# A nanobody on the strands of ApaG

An arginine stands out on one face of Protein ApaG, a long, positively charged side chain on a β-strand, with greasy and small polar residues around it. Our binder, a nanobody, is modelled against this face. Every structure and outcome here is computed, with nothing measured at the bench.

Here is the target: MDVSQPRIQIQVHTKYVEEQSNPELARYIFAYIITIKNHSSESVQLLSRRWLITDANGKQISVEGDGVVGQQPFIDAGDEYTYSSGTALDTPVGVMQGQYIMHDAQGKEFVVEIEPFRLAVPNILN

And here is the starting nanobody: QVQLVETGGGLVQPGGSLRLSCTASGFTSSLLQYTWYRQAPGKQRELVAVIIIAFGPQNYTDSVRGRFTISRDNTKNMVYLQMNSLKPEDTAVYYCNVNNSPSWGQGTQVTVSS

Structure prediction before any mutation:
Amino acid sequence: MDVSQPRIQIQVHTKYVEEQSNPELARYIFAYIITIKNHSSESVQLLSRRWLITDANGKQISVEGDGVVGQQPFIDAGDEYTYSSGTALDTPVGVMQGQYIMHDAQGKEFVVEIEPFRLAVPNILN
Amino acid sequence: QVQLVETGGGLVQPGGSLRLSCTASGFTSSLLQYTWYRQAPGKQRELVAVIIIAFGPQNYTDSVRGRFTISRDNTKNMVYLQMNSLKPEDTAVYYCNVNNSPSWGQGTQVTVSS
């Protein structure tokens, strides 16, 4: 019997927001744009998210709450949902990772891992 | 301790305006996202608007779009909701929230009645 969870793919695009940042005050603003793709045959619902944000000094901040940007969207089979949000770091580089808490079509809770993704001021290294 | 204080509610006639304020304090993390919610008697709390660092105002619920404006004061950790062209359906307790955390203030009552 296949009792696997719905197949969900997470795609992330990040952007440094220079116009809202102030490096002299150690304030670096980043946007992230996330697309959640439902590759399963049934509808799913996003309920909440959990983030772990780690800066270049190793300082970690946890954020969790219901929904994303005030929404708990249903994502139909084969469809996707895209949203944009942001965060502030004390350093020009950092990492975000976390989880979405979702319901399957039967209302059963399942967790979607969000692989670590980098936030970085462009051209800072290399 | 996280503290949220909403002010600016009151009684107003249909077509009138109010400006709500929210002061947030006691947060140890960045104040990245402010959300206004409202709760009418017997109803669940519903989203009104979101303002997000990096992107500004977004996600106004359809019933308030074009009438309400969310804004923030970057220097004072304050967020506002300017409510114009108020309707009886806007009657509710209004709450602000930061980062959609589980912390809530007392809210501020808005009553729109002739």
């Amino acid at each position: 019997m296949d009792v696997s969870q719905p197949r969900i793919q997470i795609q992330v695009h990040t952007k440094y927001v220079e116009e809202q940042s102030n490096p002299e005050l150690a304030r670096y603003i980043f946007a992230y744009i996330i697309t959640i793709k439902n590759h399963s045959s049934e509808s799913v619902q996003l309920l909440s998210r959990r983030w772990l944000i780690t800066d270049a000094n190793g300082k970690q901040i946890s954020v969790e709450g219901d929904g994303v940007v005030g929404q708990q969207p249903f994502i139909d089979a084969g469809d996707e949902y895209t949203y944009s949000s942001g965060t502030a770091l004390d350093t020009p580089v950092g990492v975000m990772q976390g989880q979405y808490i979702m319901h399957d079509a039967q209302g059963k809770e399942f967790v979607v891992e969000i692989e670590p993704f980098r936030l970085a001021v462009p051209n800072i290294l290399n | 301790q996280v503290q949220l204080v909403e002010t600016g509610g009151g009684l107003v006639q249909p077509g009138g305006s109010l400006r709500l304020s929210c002061t947030a304090s006691g947060f140890t993390s960045s104040l990245l996202q402010y959300t206004w919610y409202r709760q009418a008697p017997g109803k669940q709390r519903e989203l009104v608007a979101v303002i997000i660092i990096a992107f500004g105002p977004q996600n106004y619920t359809d019933s308030v779009r074009g009438r309400f404006t969310i804004s923030r004061d970057n220097t004072k950790n304050m967020v506002y909701l300017q409510m114009n062209s108020l309707k009886p359906e806007d009657t509710a307790v209004y709450y602000c929230n930061v980062n959609n955390s589980p912390s809530w203030g007392q809210g501020t009552q808005v009553t729109v009645s002739s």

We number straight along each chain, without an antibody scheme. Every mutation is in the nanobody, and each mutant is built on the running best and compared with it.

## CDR2 and its surroundings

We begin in CDR2 with Asn59→Ile, which is predicted to be very damaging. The asparagine hydrogen-bonds to the backbone of the target's Val69, something an isoleucine side chain cannot do. The mutant has no reliable placement on ApaG, so we can only infer that this bond matters.

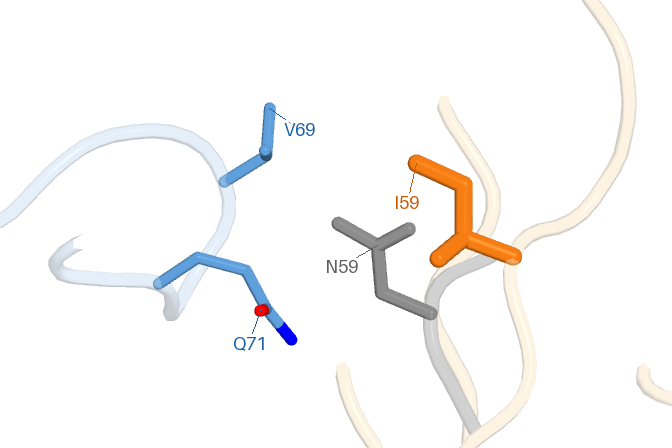
Asn59→Ile beside Val69 and Gln71, with the old side chain gray, the new one orange and target residues blue. The close-ups each come from a single predicted structure, whose polar contacts are dashed; a bond that most other predictions lack is treated as absent in the text.

With Ala54→Val, the modelled interface deteriorates sharply. The alanine rests on ApaG's Ala31 while its backbone hydrogen-bonds to Gln20. Valine's extra methyl groups may be too much for that spot, though the mutant's position is too uncertain to tell.

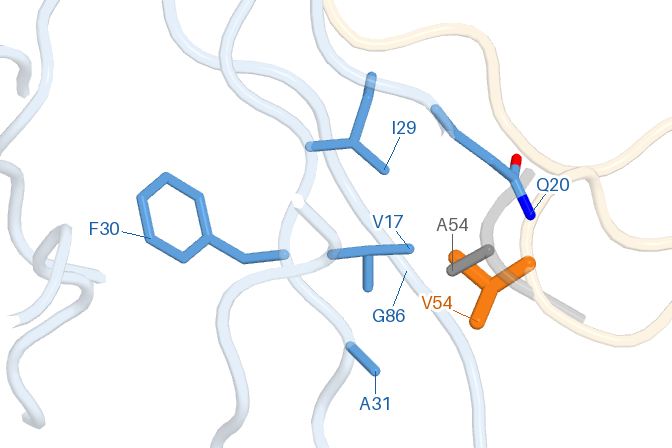
Ala54→Val among the target's Gln20, Ile29 and Ala31.

The pair Asn59→Ser/Asn99→Tyr is predicted to be severely harmful. Serine may be too short to reach the target's Val69. Asn99, in CDR3, lies against ApaG's Val63 and makes a backbone hydrogen bond to Arg49, the arginine we opened with. A ring could crowd that space, but without a dependable model we cannot assign the blame.

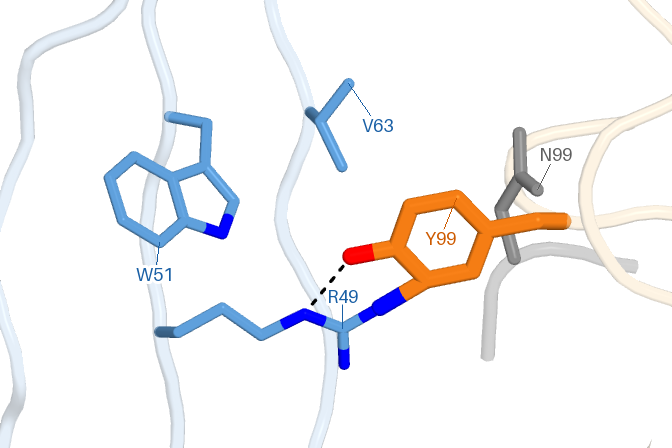
Asn99→Tyr near the target's Arg49, Trp51 and Val63.

In CDR1, Leu32→Arg is predicted to do great damage. The leucine sits against the target's Thr87 and Ala88, neither of which can balance a charge. No convincing complex emerges, perhaps because partly burying an arginine there is costly.

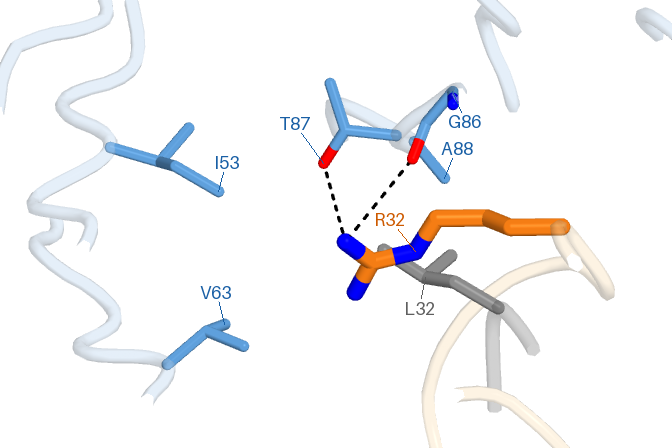
Leu32→Arg beside the target's Thr87 and Ala88.

Back in CDR2, Val50→Thr/Ile53→Val makes the modelled interface much worse. Val50 only grazes ApaG's Val69 and Gly70, while Ile53 lies against Ile29 and Gly86. Both mutations remove nonpolar surface, and either could explain why the mutant finds no clear seat.

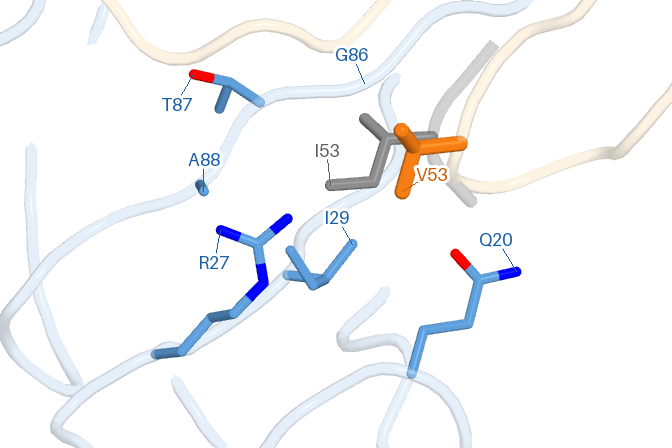
Ile53→Val near the target's Ile29 and Gly86.

## Around Arg49 and the acidic patch

Ser101→Leu, in CDR3, is predicted to be harmful. The serine just brushes the target's Glu64, an unpromising neighbour for a greasy side chain. Again the docking is uncertain, and so slight a contact explains little. The starting design remains the running best.

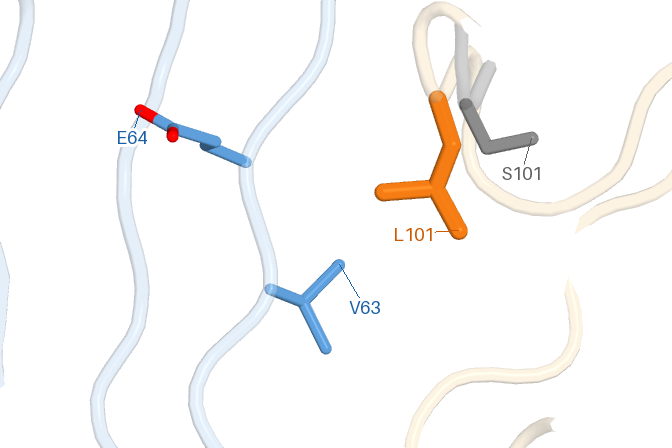
Ser101→Leu beside the target's Val63 and Glu64.

Now take Gln33→Glu in CDR1: the modelled interface improves greatly. The glutamine only skims the target's Arg49, Val69, Gly70 and Ser85. Glutamate has nearly the same shape, but its negative charge makes a salt bridge with Arg49, which probably accounts for the gain. The nanobody's Leu32 also picks up a contact with Val63. This mutant becomes the running best.

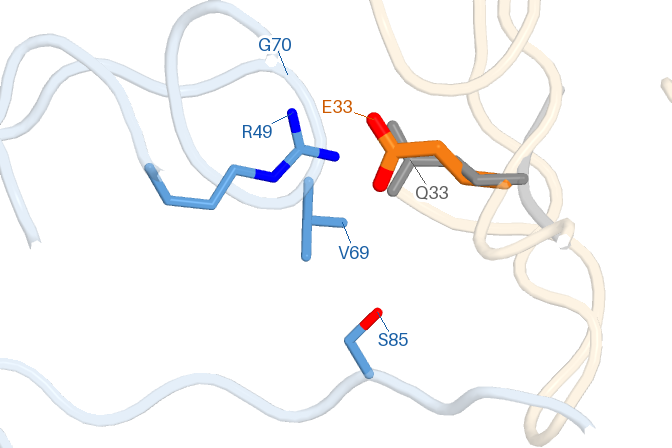
Gln33→Glu with the target's Arg49, Val69, Gly70 and Ser85.

Adding Phe55→Leu/Pro102→Arg is predicted to be advantageous. In CDR2, leucine keeps the ring's contacts with ApaG's Ser84 and Ser85 but gives up Ala31, and neighbouring Ala54 regains its starting backbone bond to Gln20. In CDR3, the proline has no lasting contact, whereas arginine forms a salt bridge with the target's Asp66. That bridge is a tempting explanation, but neither mutation is tried alone. We carry both forward.

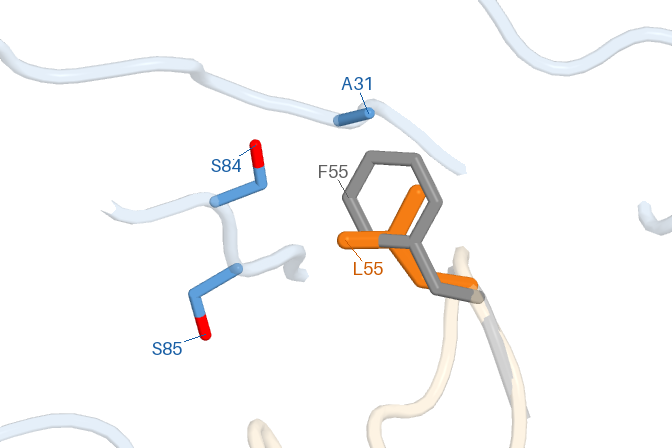
Phe55→Leu beside the target's Ala31, Ser84 and Ser85.

## The loops facing Gln20 and Asp66

Gly56→Asn, in CDR2, is predicted to be strongly damaging. The glycine makes no consistent contact, and asparagine hardly reaches the target's Gln20. Elsewhere, the nanobody's Leu31, Glu33 and Arg102 gain contacts with Tyr32, Ser85 and Glu64 respectively, but Asn59 loses its bond to the Val69 backbone. Perhaps the loop needs glycine's flexibility to put Asn59 in place.

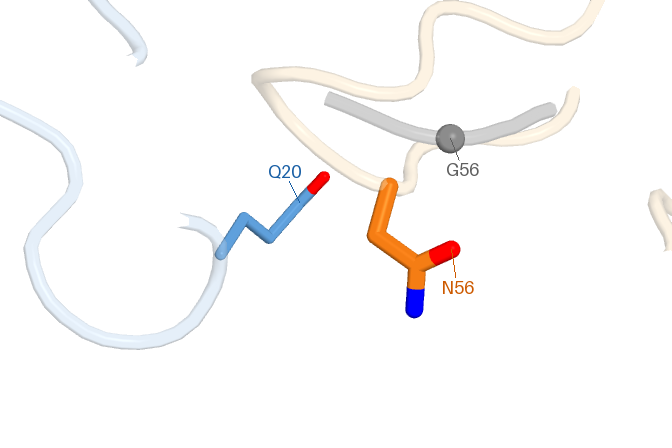
Gly56→Asn near the target's Gln20.

Going the other way in CDR3, Asn100→Gly is predicted to be helpful. The asparagine leans on ApaG's Asp66 and hydrogen-bonds to its backbone. Glycine gives that up and keeps only the bond between the two main chains.

The gains appear in CDR1. Ser30 trades the target's Ile61 for Ala88, while Leu31 meets the target's Ile53 and makes a backbone hydrogen bond to Thr87. Removing a side chain seems to let the nanobody settle differently, and this is our new running best.

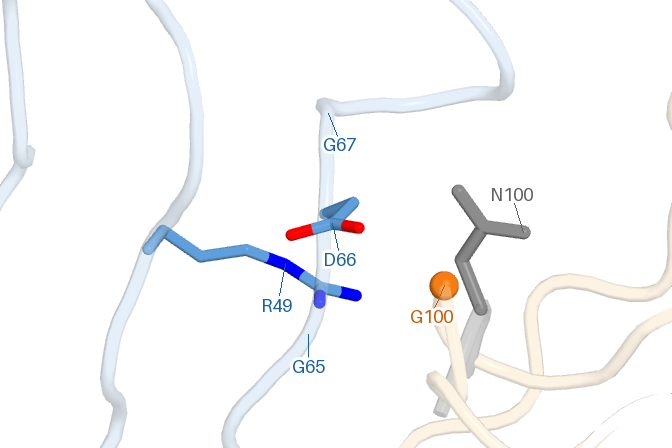
Asn100→Gly beside the target's Arg49, Gly65 and Asp66.

## The contacts with Val63 and Ala31

With Asn99→Arg, the modelled interface deteriorates. Arginine keeps the backbone bond to the target's Arg49 and the contact with Val63. Over in CDR1, however, Ser30 loses a hydrogen bond to Thr87 and its packing against Ala88. You might suspect repulsion from Arg49, but the changes we actually see are in another loop.

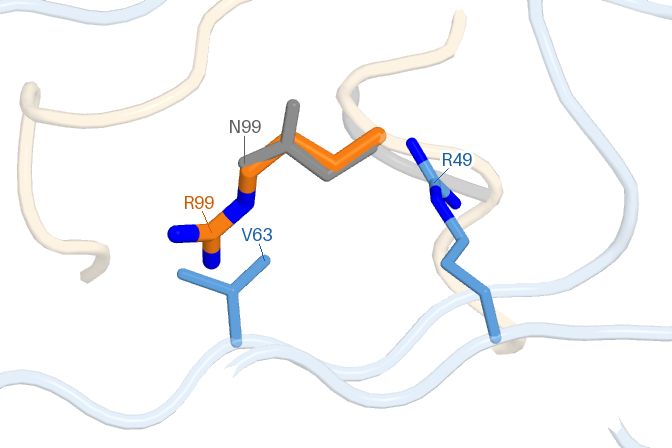
Asn99→Arg beside the target's Arg49 and Val63.

Leu55→Ile is predicted to be tolerated, with essentially no change. Both isomers rest on ApaG's Ser84 and Ser85, so the position of the branch seems unimportant. The running best keeps leucine.

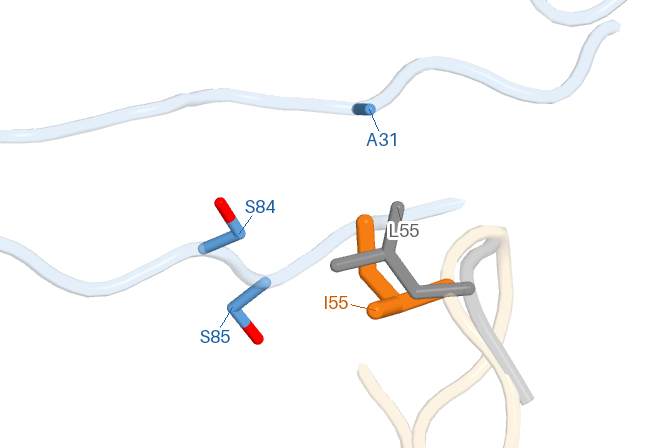
Leu55→Ile with the target's Ala31, Ser84 and Ser85.

We return to Ala54→Val, now on the running best, and it is predicted to be harmful. Valine keeps the Gln20 bond and the Ala31 contact, and also reaches the target's Ile29 and Gly86. But the nanobody's Ile53 loses Ile29, and Leu31 loses its backbone bond to Thr87. The larger side chain appears to win its contacts by displacing a neighbour.

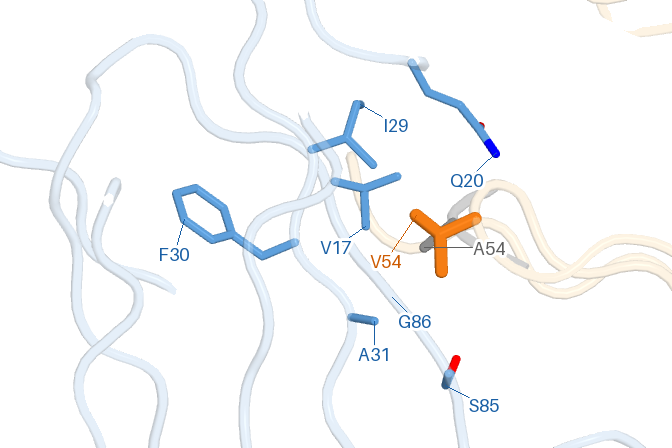
Ala54→Val among the target's Gln20, Ile29, Ala31 and Gly86.

Ile53→Thr/Ala54→Val is also predicted to be damaging. Valine takes over the target's Ile29 and Gly86 but lets go of Gln20 and Ala31, and threonine holds on to nothing. Leu31's bond to Thr87 goes again. Valine is harmful by itself, so we can say only that the smaller, polar neighbour does not rescue it.

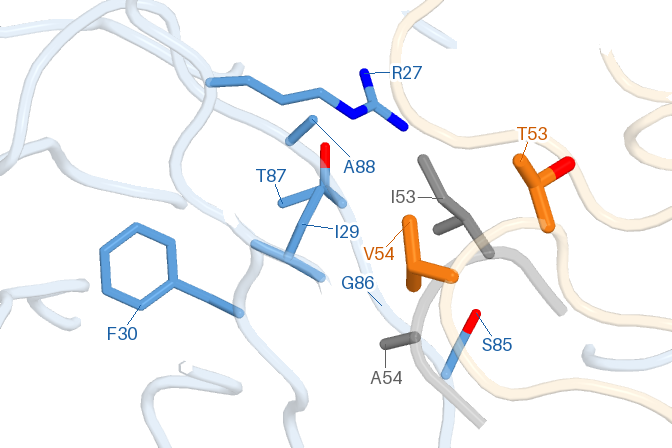
Ile53→Thr/Ala54→Val near the target's Ile29, Gly86 and Thr87.

What about Asn99→Glu? It is predicted to be harmful. Glutamate keeps the asparagine's contacts and adds a salt bridge to ApaG's Arg49, yet the nanobody's Ser30 loses hydrogen bonds to Thr87 and Ala88. Since both charges fare badly here, simple repulsion cannot be the whole story. A longer side chain may shift the nanobody enough to loosen CDR1.

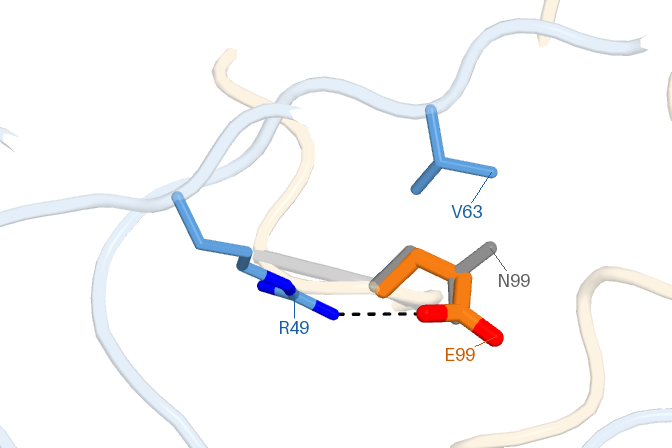
Asn99→Glu beside the target's Arg49 and Val63.

Under Thr28→Arg/Asn99→Ser, the modelled interface deteriorates. In CDR1, arginine lies against the target's Ile61, which threonine only grazes. Serine keeps the backbone bond to Arg49 but loses Val63, which the nanobody's Leu31 now touches. Ser30 and Leu31 lose hydrogen bonds to Thr87, and Ser30 also loses one to Ala88. That echoes the other mutations of Asn99, although Arg28 may share the blame.

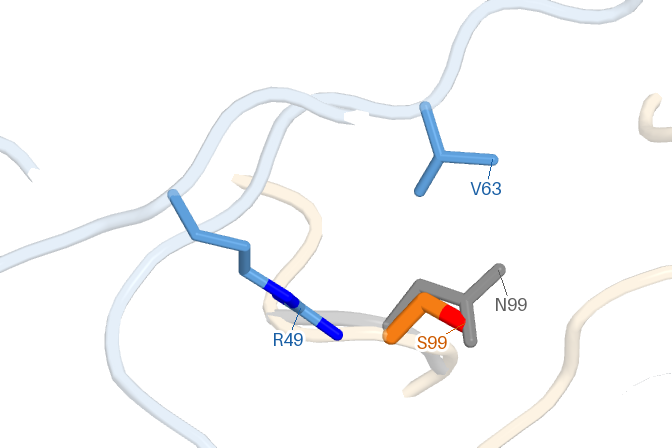
Asn99→Ser beside the target's Arg49 and Val63.

## The whole interface

The best design overall carries Gln33→Glu/Phe55→Leu/Asn100→Gly/Pro102→Arg. Its modelled interface is far better than the starting one and is predicted with confidence, though real binding remains untested.

Here is its sequence: QVQLVETGGGLVQPGGSLRLSCTASGFTSSLLEYTWYRQAPGKQRELVAVIIIALGPQNYTDSVRGRFTISRDNTKNMVYLQMNSLKPEDTAVYYCNVNGSRSWGQGTQVTVSS

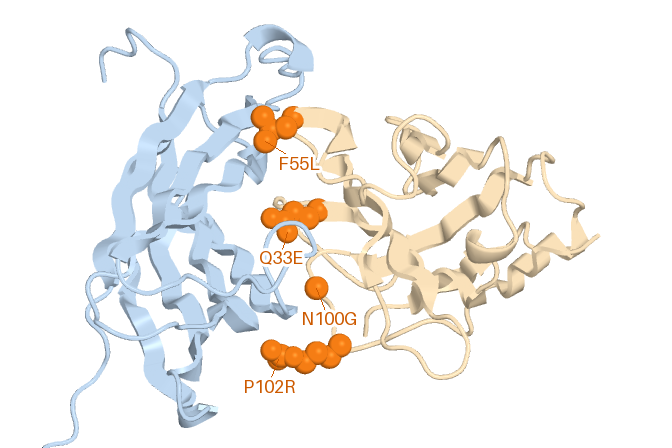
The final complex, with the target pale blue, the nanobody pale orange and the side chains that differ from the start as orange spheres.

So what does ApaG want? The predictions favor, above all, a glutamate at nanobody position 33. In the final model it pairs with the target's Arg49 and hydrogen-bonds to Ser85 and the Val69 backbone. They also favor a design with arginine at 102, facing Glu64 and Asp66, although that mutation is never isolated.

Along the target's Thr87 and Ala88, the predictions favor keeping the hydrogen bonds from Ser30 and Leu31, with leucine at 32. In CDR2, they favor nonpolar Val50, Ile52 and Ile53 against the target's Val69, Ser85 and Ile29, a small alanine at 54, and either leucine or isoleucine at 55. Glycine suits position 56, and Asn59 supplies the polar group for the Val69 backbone. In CDR3, they favor asparagine at 99 and glycine at 100, both bonding through the main chain.

The things to avoid, in these models, are arginine at 32, extra bulk at 54 or 56, a greasy side chain at 59 or 101, and either charge at 99. Even a new salt bridge can be a poor trade when it comes with the loss of CDR1's hydrogen bonds to the target's strand.